# Questions about a nanobody and a Flavobacteriaceae protein

Our starting design is a 121-residue nanobody set against a mostly helical surface of its target, a helicase-associated domain-containing protein from Flavobacteriaceae. Every structure and outcome here is computed, not measured.

Target sequence: MIHPQIKKSFLWSHFDFTNPQHRYVLSLAMQFGWSKIHPITGKQVADLGALDKWLKGKSKIGQSPVLKPLMEMTPTETSRIIVALENMVAKKHEA

Starting design: EVQLLESGGGEVQPGGSLRLSCAASGFTSDIPIMHWYRQAPGKQREWVSTIFQSGVTAYASSVKGRFTISRDNAKNTLYLQMSSLRAEDTAVYYCAKFSFSSNTPPLYDYWGQGTLVTVKP

A model of the two together, with the target as the first chain:
């Protein structure tokens, strides 16, 4: 099964955990409040579904400035979404 | 492992200024977000300010316009410049950072020991 996730449930929030920009994106998502408790480990984890909707332009609170899968972004494109997420977290802290 | 050491606290008159420092040591090359928190006696620890990797900053409404967060990456040091200090700013001030691990890491708070700021009534 080469592409089952691409056809049915492809998440644009799929990430490369060895990529420091991707780890930072996940941290910002969690700090914004896109987090949940993992049912087995009990640890707080990023809500990849919420991030996916934002990356696809389907979030009610706004959209990513770069509408493509995280795994397909250049480092410059990833930096753009990082700044957007930083501003979102900053505004949430200040509210 | 990251270690955080606050300094620069002391006694000051109302309207005075202090600069707090937080020296980070250990593996500091991957510290993207730094925070200041404070805790007054008998109160819960409260967020004061954040500086993000890109240099975006955020401030609690109670300190905005009076406090300035900054960092010097060459010295691995976080600063809080405090001006127009008031009695209600009296607290132990802590620097903090979040540590990230692989896929969906738990957020770990690393805290310093704190530095006491006393604004005389």
């Amino acid at each position: 099964m080469i592409h089952p996730q691409i056809k049915k449930s492809f998440l644009w929030s799929h990430f490369d955990f060895t990529n420091p920009q991707h780890r930072y994106v996940l941290s910002l998502a969690m700090q914004f409040g896109w987090s949940k408790i993992h049912p087995i480990t009990g640890k707080q984890v990023a809500d990849l579904g919420a991030l996916d909707k934002w990356l696809k332009g389907k979030s009610k609170i706004g959209q990513s400035p770069v509408l493509k899968p995280l795994m397909e972004m250049t480092p410059t494109e990833t930096s753009r979404i990082i700044v957007a997420l930083e501003n979102m977290v900053a505004k949430k802290h200040e509210a | 492992e990251v270690q955080l050491l606050e300094s620069g606290g002391g006694e000051v008159q109302p309207g005075g200024s202090l600069r707090l420092s937080c020296a980070a040591s250990g593996f500091t090359s991957d510290i993207p977000i730094m925070h200041w928190y404070r805790q007054a006696p008998g109160k819960q620890r409260e967020w004061v300010s954040t500086i993000f990797q890109s240099g975006v900053t955020a401030y609690a409404s109670s300190v905005k316009g009076r406090f300035t967060i900054s960092r010097d990456n060459a010295k691995n040091t976080l600063y809080l410049q405090m001006s127009s200090l008031r009695a209600e700013d009296t607290a132990v001030y802590y620097c903090a950072k979040f540590s990230f691990s692989s896929n969906t890491p738990p957020l770990y708070d690393y805290w310093g020991q704190g530095t006491l700021v006393t604004v005389k009534p």

Numbering runs sequentially along each chain, with no antibody scheme. In the binder's first loop, CDR1, Pro32 and Ile33 rest against target Tyr24. CDR2 lies along the target helix running through Glu86 to Glu94, joined by framework residues Trp47 and Lys64. CDR3 reaches target Phe17, Met30, Gln31 and Lys43. Each step mutates the binder and is compared with the reference, the best design so far.

## Step 1: Ser54Ile

Q: What does Ser54Ile do to predicted binding?

A: It becomes far weaker. In CDR2, Ser54 hydrogen-bonds to target Glu86 through both backbone and side chain. Isoleucine adds bulk and has no hydroxyl, which probably spoils this pairing, though the variant cannot be placed reliably on the target.

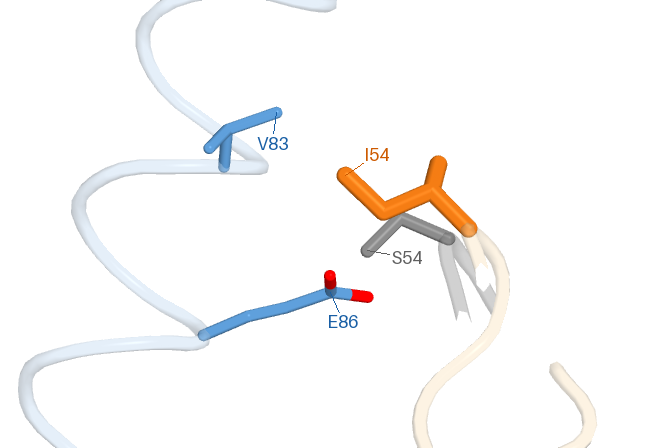
Ser54Ile near target Val83 and Glu86, with the old side chain gray, the new one orange and target residues blue. The close-ups each come from a single predicted structure, whose polar contacts are dashed; some don't hold up in repeat predictions, and the text doesn't count them.

## Step 2: Asn103Asp

Q: Would the Asn103Asp variant be expected to bind less well than the reference?

A: No, about as well. This CDR3 asparagine only grazes target Phe15 and Leu26, and aspartate only grazes target Phe17. So peripheral a position seems able to accept a negative charge.

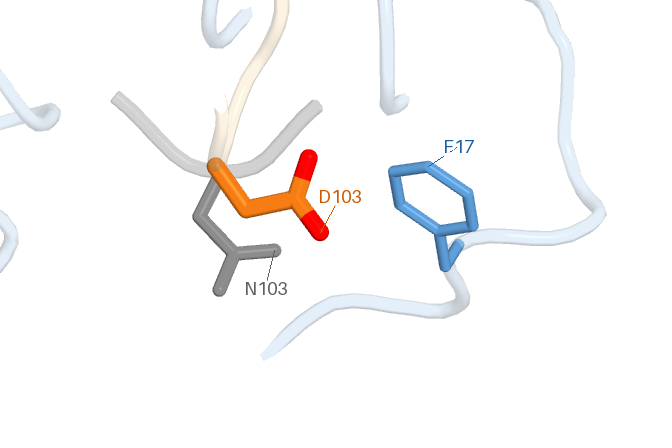
Asn103Asp near target Phe17, with the old binder laid onto the new pose.

## Step 3: Phe98Tyr

Q: Will Phe98Tyr let the binder engage the target more strongly?

A: No, about as strongly, by prediction. Phe98 in CDR3 lies against target Gln31. Tyrosine, the same ring plus a hydroxyl, keeps that contact and also reaches target Ser27, without evident benefit.

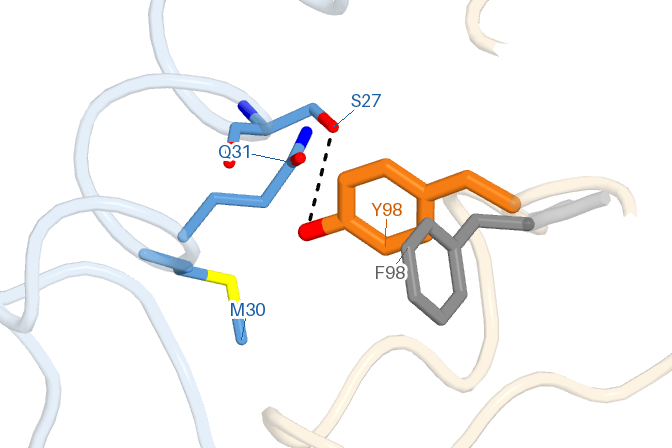
Phe98Tyr with target Ser27, Met30 and Gln31.

## Step 4: Phe100Trp

Q: What impact does Phe100Trp have on computed binding strength?

A: It is essentially unaffected. Phe100 in CDR3 brushes target Ser27 and Gln31, whereas the larger tryptophan settles against target Pro20, Arg23 and Tyr24. More contact does not automatically make a better design.

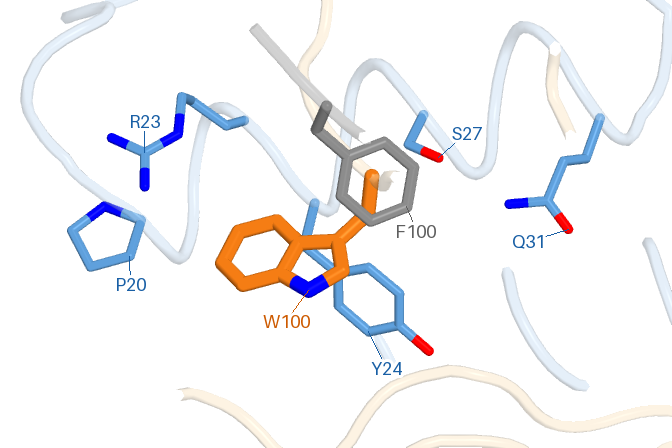
Phe100Trp among target Pro20, Arg23, Tyr24, Ser27 and Gln31.

## Step 5: Pro32Leu

Q: What consequence does Pro32Leu have for modelled binding?

A: Next to none. Pro32 in CDR1 rests on target Tyr24, while leucine finds no lasting partner. The proline's contact therefore appears dispensable.

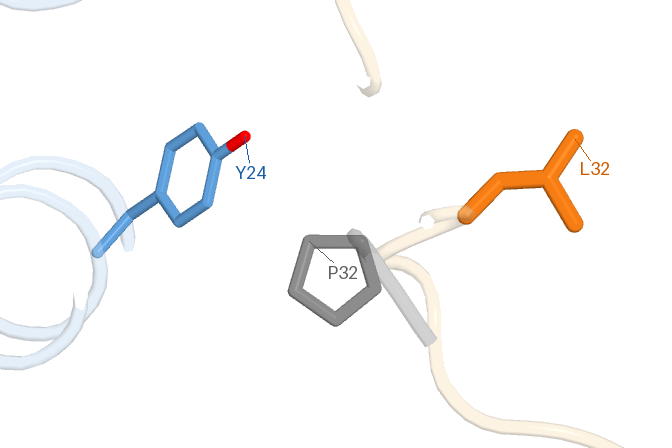
Pro32Leu beside target Tyr24.

## Step 6: Phe52Lys

Q: Would the Phe52Lys variant bind less well than the reference?

A: Yes, it is predicted to bind far less well. The CDR2 ring sits against target Leu28, Glu86, Val89 and Ala90. A charged amine plausibly suits this largely nonpolar patch poorly, despite the nearby glutamate, but the variant gives no trustworthy bound structure to check.

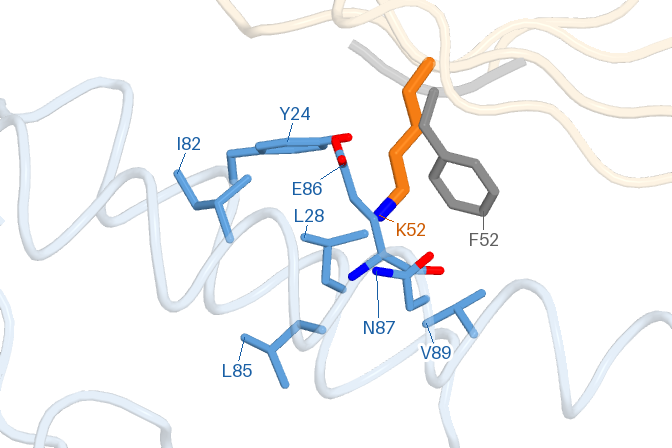
Phe52Lys laid onto the earlier design's pose, near target Leu28, Glu86 and Val89.

## Step 7: Pro32Asn

Q: Will Pro32Asn let the binder hold the target more strongly?

A: Yes, more strongly, according to the prediction. Proline leans on target Tyr24, yet asparagine hardly meets it, so the contacts do not explain the gain. Pro32Asn is carried forward in the new reference.

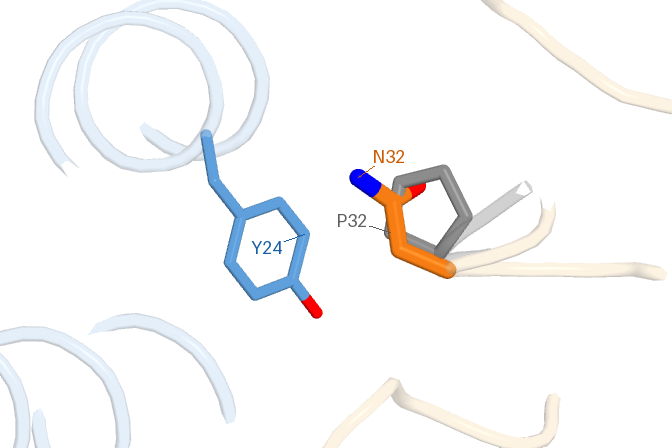
Pro32Asn beside target Tyr24.

## Step 8: Ser54Arg

Q: How does Ser54Arg affect predicted binding strength?

A: It decreases. Arginine lies against target Glu86 and forms a salt bridge, but serine's hydrogen bonds disappear. Binder Ile31 gains contact with target Arg23, while binder Tyr59 loses its backbone hydrogen bond to target Glu94. Opposite charge on a long side chain apparently cannot replace serine's close fit.

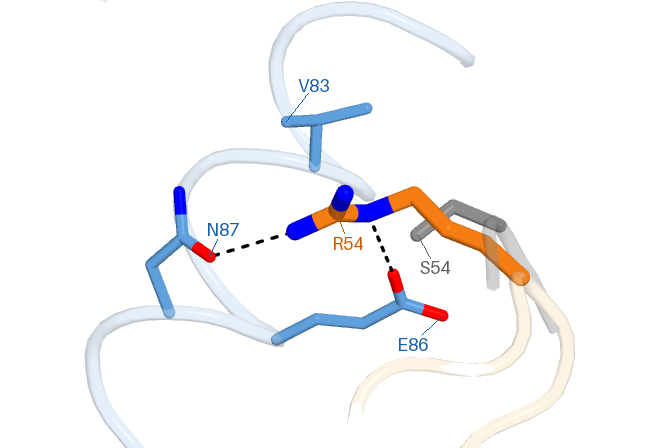
Ser54Arg with target Val83, Glu86 and Asn87.

## Step 9: Phe52Val

Q: What does Phe52Val do to computed binding?

A: It becomes far weaker. Valine is nonpolar but much shorter than the ring that spans target Leu28, Glu86, Val89 and Ala90. Lost packing may matter in this reference, but no dependable placement emerges for the variant, leaving the cause uncertain.

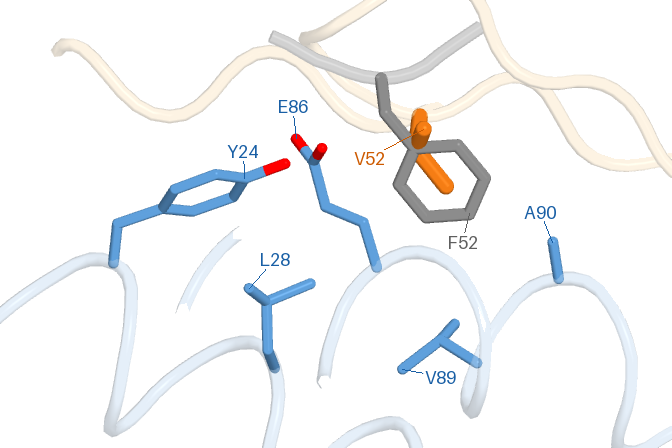
Phe52Val among target Tyr24, Leu28, Glu86, Val89 and Ala90.

## Step 10: Ala58Ser

Q: Would the Ala58Ser variant be expected to bind less well than the reference?

A: Yes, less well. At this CDR2 position, both side chains touch target Ala90 and Glu94, so the contacts offer no explanation. Possibly the hydroxyl gives up water without finding a hydrogen bond in return.

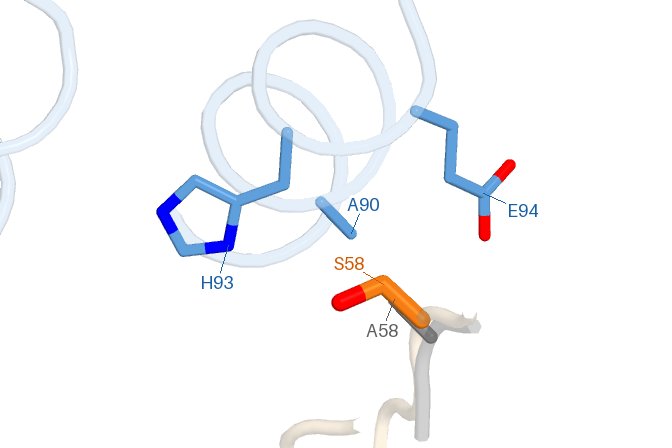
Ala58Ser with target Ala90, His93 and Glu94.

## Step 11: Pro106Thr

Q: Will Pro106Thr let the binder engage the target more strongly?

A: Yes, stronger binding is predicted. Threonine keeps proline's contact with target Lys43, and its CDR3 neighbour Pro105 gains one with target Phe15. Removing proline's backbone constraint may let the loop settle better. The reference becomes Pro32Asn/Pro106Thr.

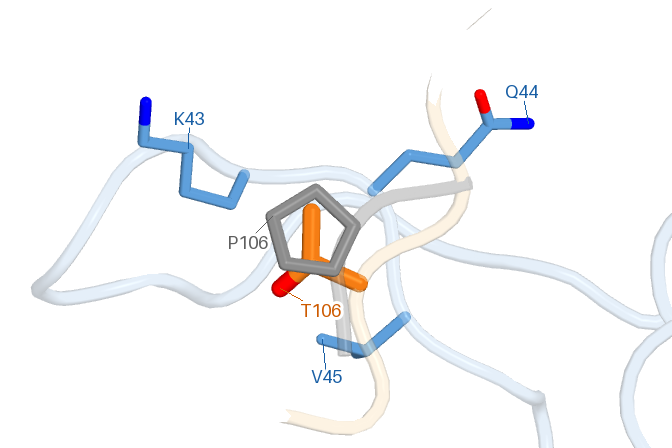
Pro106Thr beside target Lys43, Gln44 and Val45.

## Step 12: Asn103Met

Q: What impact does Asn103Met have on modelled binding strength?

A: It stays about the same. Asparagine skims target Phe17, and methionine makes no consistent contact. As with aspartate, the side chain here seems to contribute little.

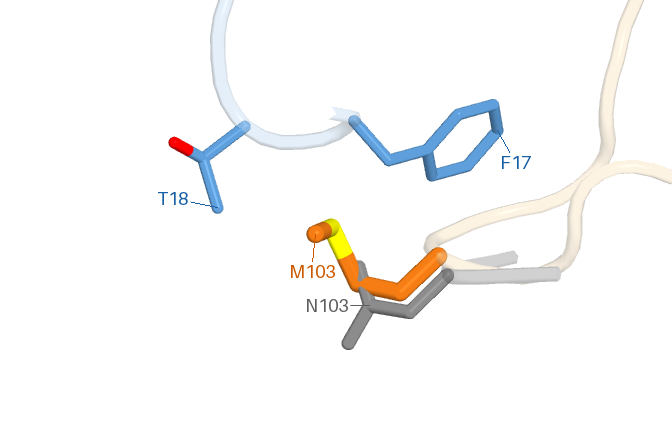
Asn103Met near target Phe17 and Thr18.

## Step 13: Phe52Val

Q: What consequence does Phe52Val have for predicted binding, now that the binder carries Thr106?

A: Binding is about unchanged. Valine keeps target Glu86 but gives up target Leu28, Val89 and Ala90, while binder Ile33 picks up target Gln31. Only Pro106Thr separates this variant from that of step 9, so a better-seated CDR3 may make the ring less necessary. The reference keeps Phe52.

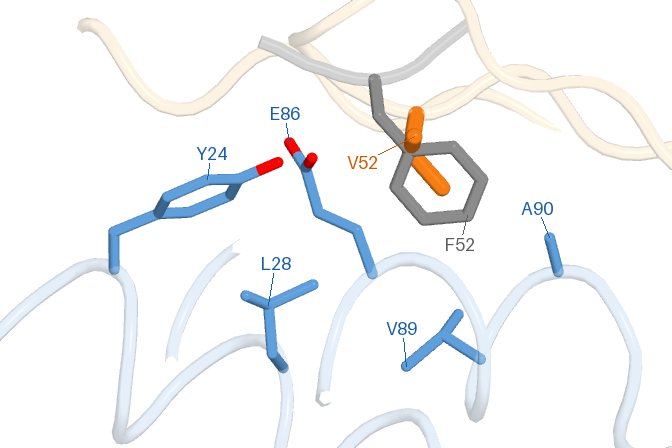
Phe52Val with target Tyr24, Leu28, Glu86, Val89 and Ala90.

## Step 14: Phe52Tyr

Q: Would the Phe52Tyr variant bind less well than the reference?

A: No, it is predicted to bind about as well. Tyrosine retains target Glu86, Val89 and Ala90, but not Leu28. Binder Val56 gains target Glu86 and Asn87, and binder Leu107 gains target Gln31. Meanwhile, that glutamine loses its hydrogen bond with binder His35 and its contact with binder Phe98, and binder Phe100 leaves target Phe17. These shifts may roughly cancel.

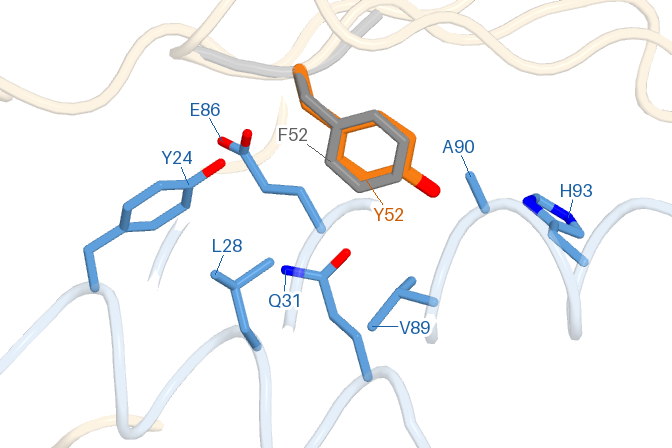
Phe52Tyr among target Leu28, Gln31, Glu86, Val89 and Ala90.

## Step 15: Ser54Lys

Q: Will Ser54Lys let the binder hold the target more strongly?

A: No, less strongly, by prediction. Lysine gives up serine's hydrogen bonds to target Glu86 and only brushes that residue and target Ser79. Together with isoleucine and arginine, this suggests a preference for a small hydrogen-bond donor.

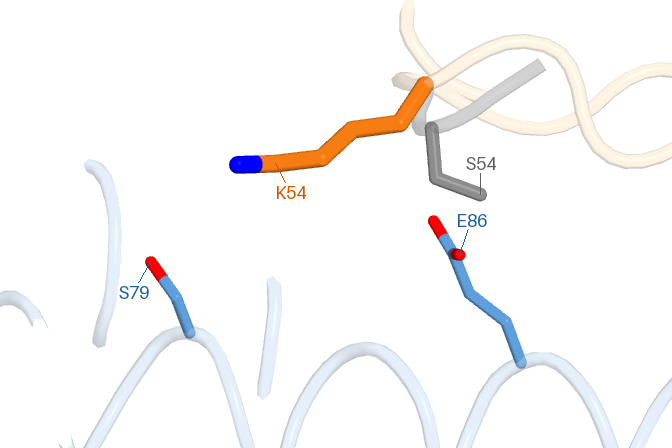
Ser54Lys near target Ser79 and Glu86.

## Step 16: Pro105Leu

Q: How does Pro105Leu affect computed binding strength?

A: It increases greatly. Pro105 in CDR3 touches target Phe15 and Phe17. Leucine keeps the Phe15 contact and adds a backbone-to-backbone hydrogen bond with Ala46, in a target strand. Proline has no amide hydrogen and restricts backbone shape, so removing it plausibly permits this pairing.

Elsewhere, binder Asn32 and Ile33 gain contact with target Tyr24 and Gln31, respectively, and binder Phe98 gains a backbone hydrogen bond to target Ser27. Binder Phe100 leaves target Phe17, and binder Thr106 leaves target Lys43. Pro105Leu joins the reference.

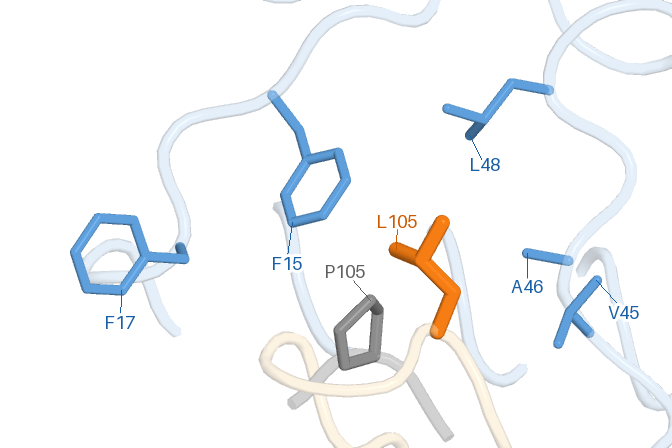
Pro105Leu with target Phe15, Phe17, Val45, Ala46 and Leu48.

## Step 17: Thr106Ser

Q: What does Thr106Ser do to modelled binding?

A: Very little. Thr106 now rests on target Val45, while serine, lacking the methyl group, only grazes target Met30 and Gln44. The earlier gain here may owe more to losing proline than to threonine's own packing.

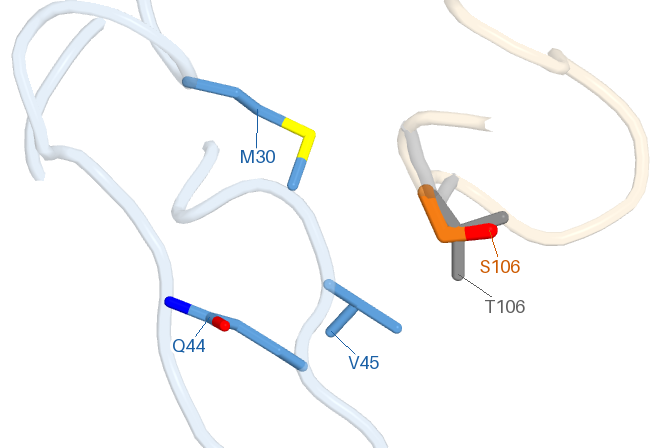
Thr106Ser near target Met30, Gln44 and Val45.

## Step 18: Tyr59Arg

Q: Would the Tyr59Arg variant be expected to bind less well than the reference?

A: No, about as well. This CDR2 position keeps its backbone hydrogen bond to target Glu94, and arginine adds a salt bridge. Binder Leu105 also gains target Val45. However, binder Lys64 loses its own bridge to the same glutamate, so one charge pair seems simply to replace another.

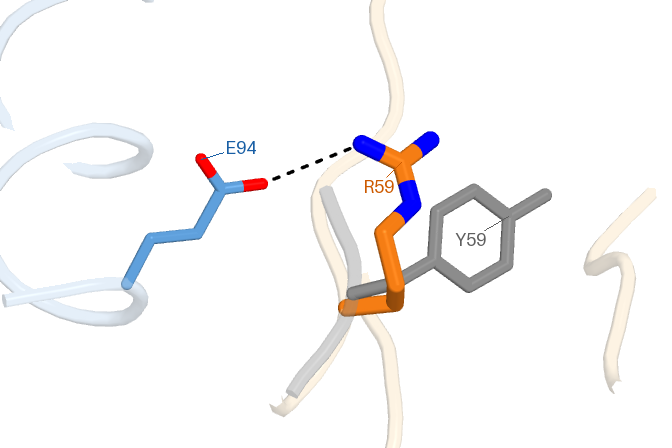
Tyr59Arg beside target Glu94.

## Step 19: Phe98Tyr

Q: Will Phe98Tyr let the current reference engage the target more strongly?

A: No, it is predicted to bind far less strongly. Tyrosine still touches target Gln31, but the backbone hydrogen bond to target Ser27 is gone, as is binder His35's hydrogen bond to target Gln31. Binder Phe100 leaves target Phe15, and binder Ile31 replaces Asn32 against target Tyr24. The hydroxyl tolerated in step 3 may have no room in the rearranged interface.

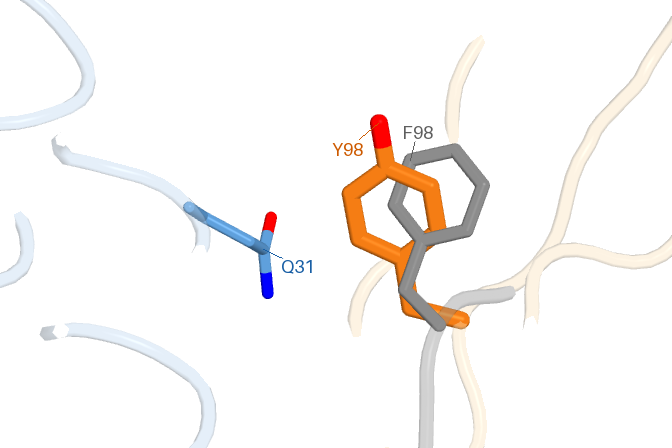
Phe98Tyr beside target Gln31.

## The best design and what the target wants

The best design of the series is Pro32Asn/Pro105Leu/Pro106Thr, predicted to bind far better than the start, with a confidently modelled interface.

Final sequence: EVQLLESGGGEVQPGGSLRLSCAASGFTSDINIMHWYRQAPGKQREWVSTIFQSGVTAYASSVKGRFTISRDNAKNTLYLQMSSLRAEDTAVYYCAKFSFSSNTLTLYDYWGQGTLVTVKP

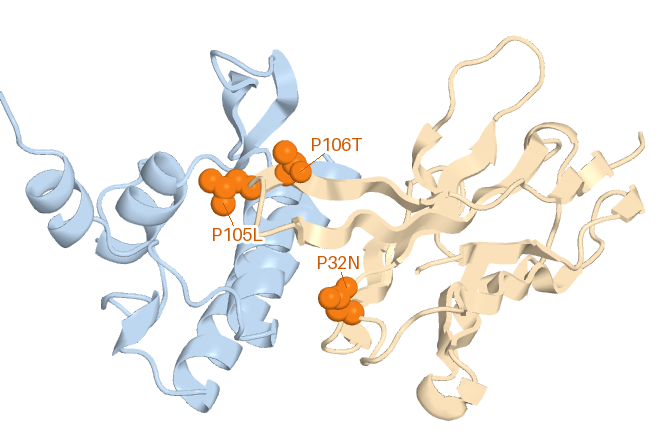
The whole final complex, with the target pale blue, the binder pale orange and the side chains that differ from the start as orange spheres.

Along the target helix from Glu86 to Glu94, the predictions favor a small hydrogen-bonding serine at binder position 54 and alanine over serine at 58. An aromatic ring at 52 is the safer choice for the nonpolar patch, since valine is tolerated in only one of two backgrounds. Binder Trp47, Tyr59 and Lys64 meet target Glu94 with packing, a backbone hydrogen bond and a salt bridge.

Around target Tyr24, Ser27 and Gln31, they favor a binder with asparagine at 32 and phenylalanine at 98, alongside Ile33's packing and His35's hydrogen bond. Further along CDR3, they favor replacing both prolines: leucine at 105 meets target Phe15 and pairs with the backbone of target Ala46, while threonine or serine serves at 106. Binder Phe100 and Leu107 provide nonpolar cover for target Met30, and binder position 103 accepts both substitutions tried.

The predictions argue against bulky or long, positively charged side chains at binder position 54, lysine at 52, serine at 58 and, in the final interface, tyrosine at 98. Because the same mutation can be harmless in one background and costly in another, a tolerated change needs checking again whenever the reference changes.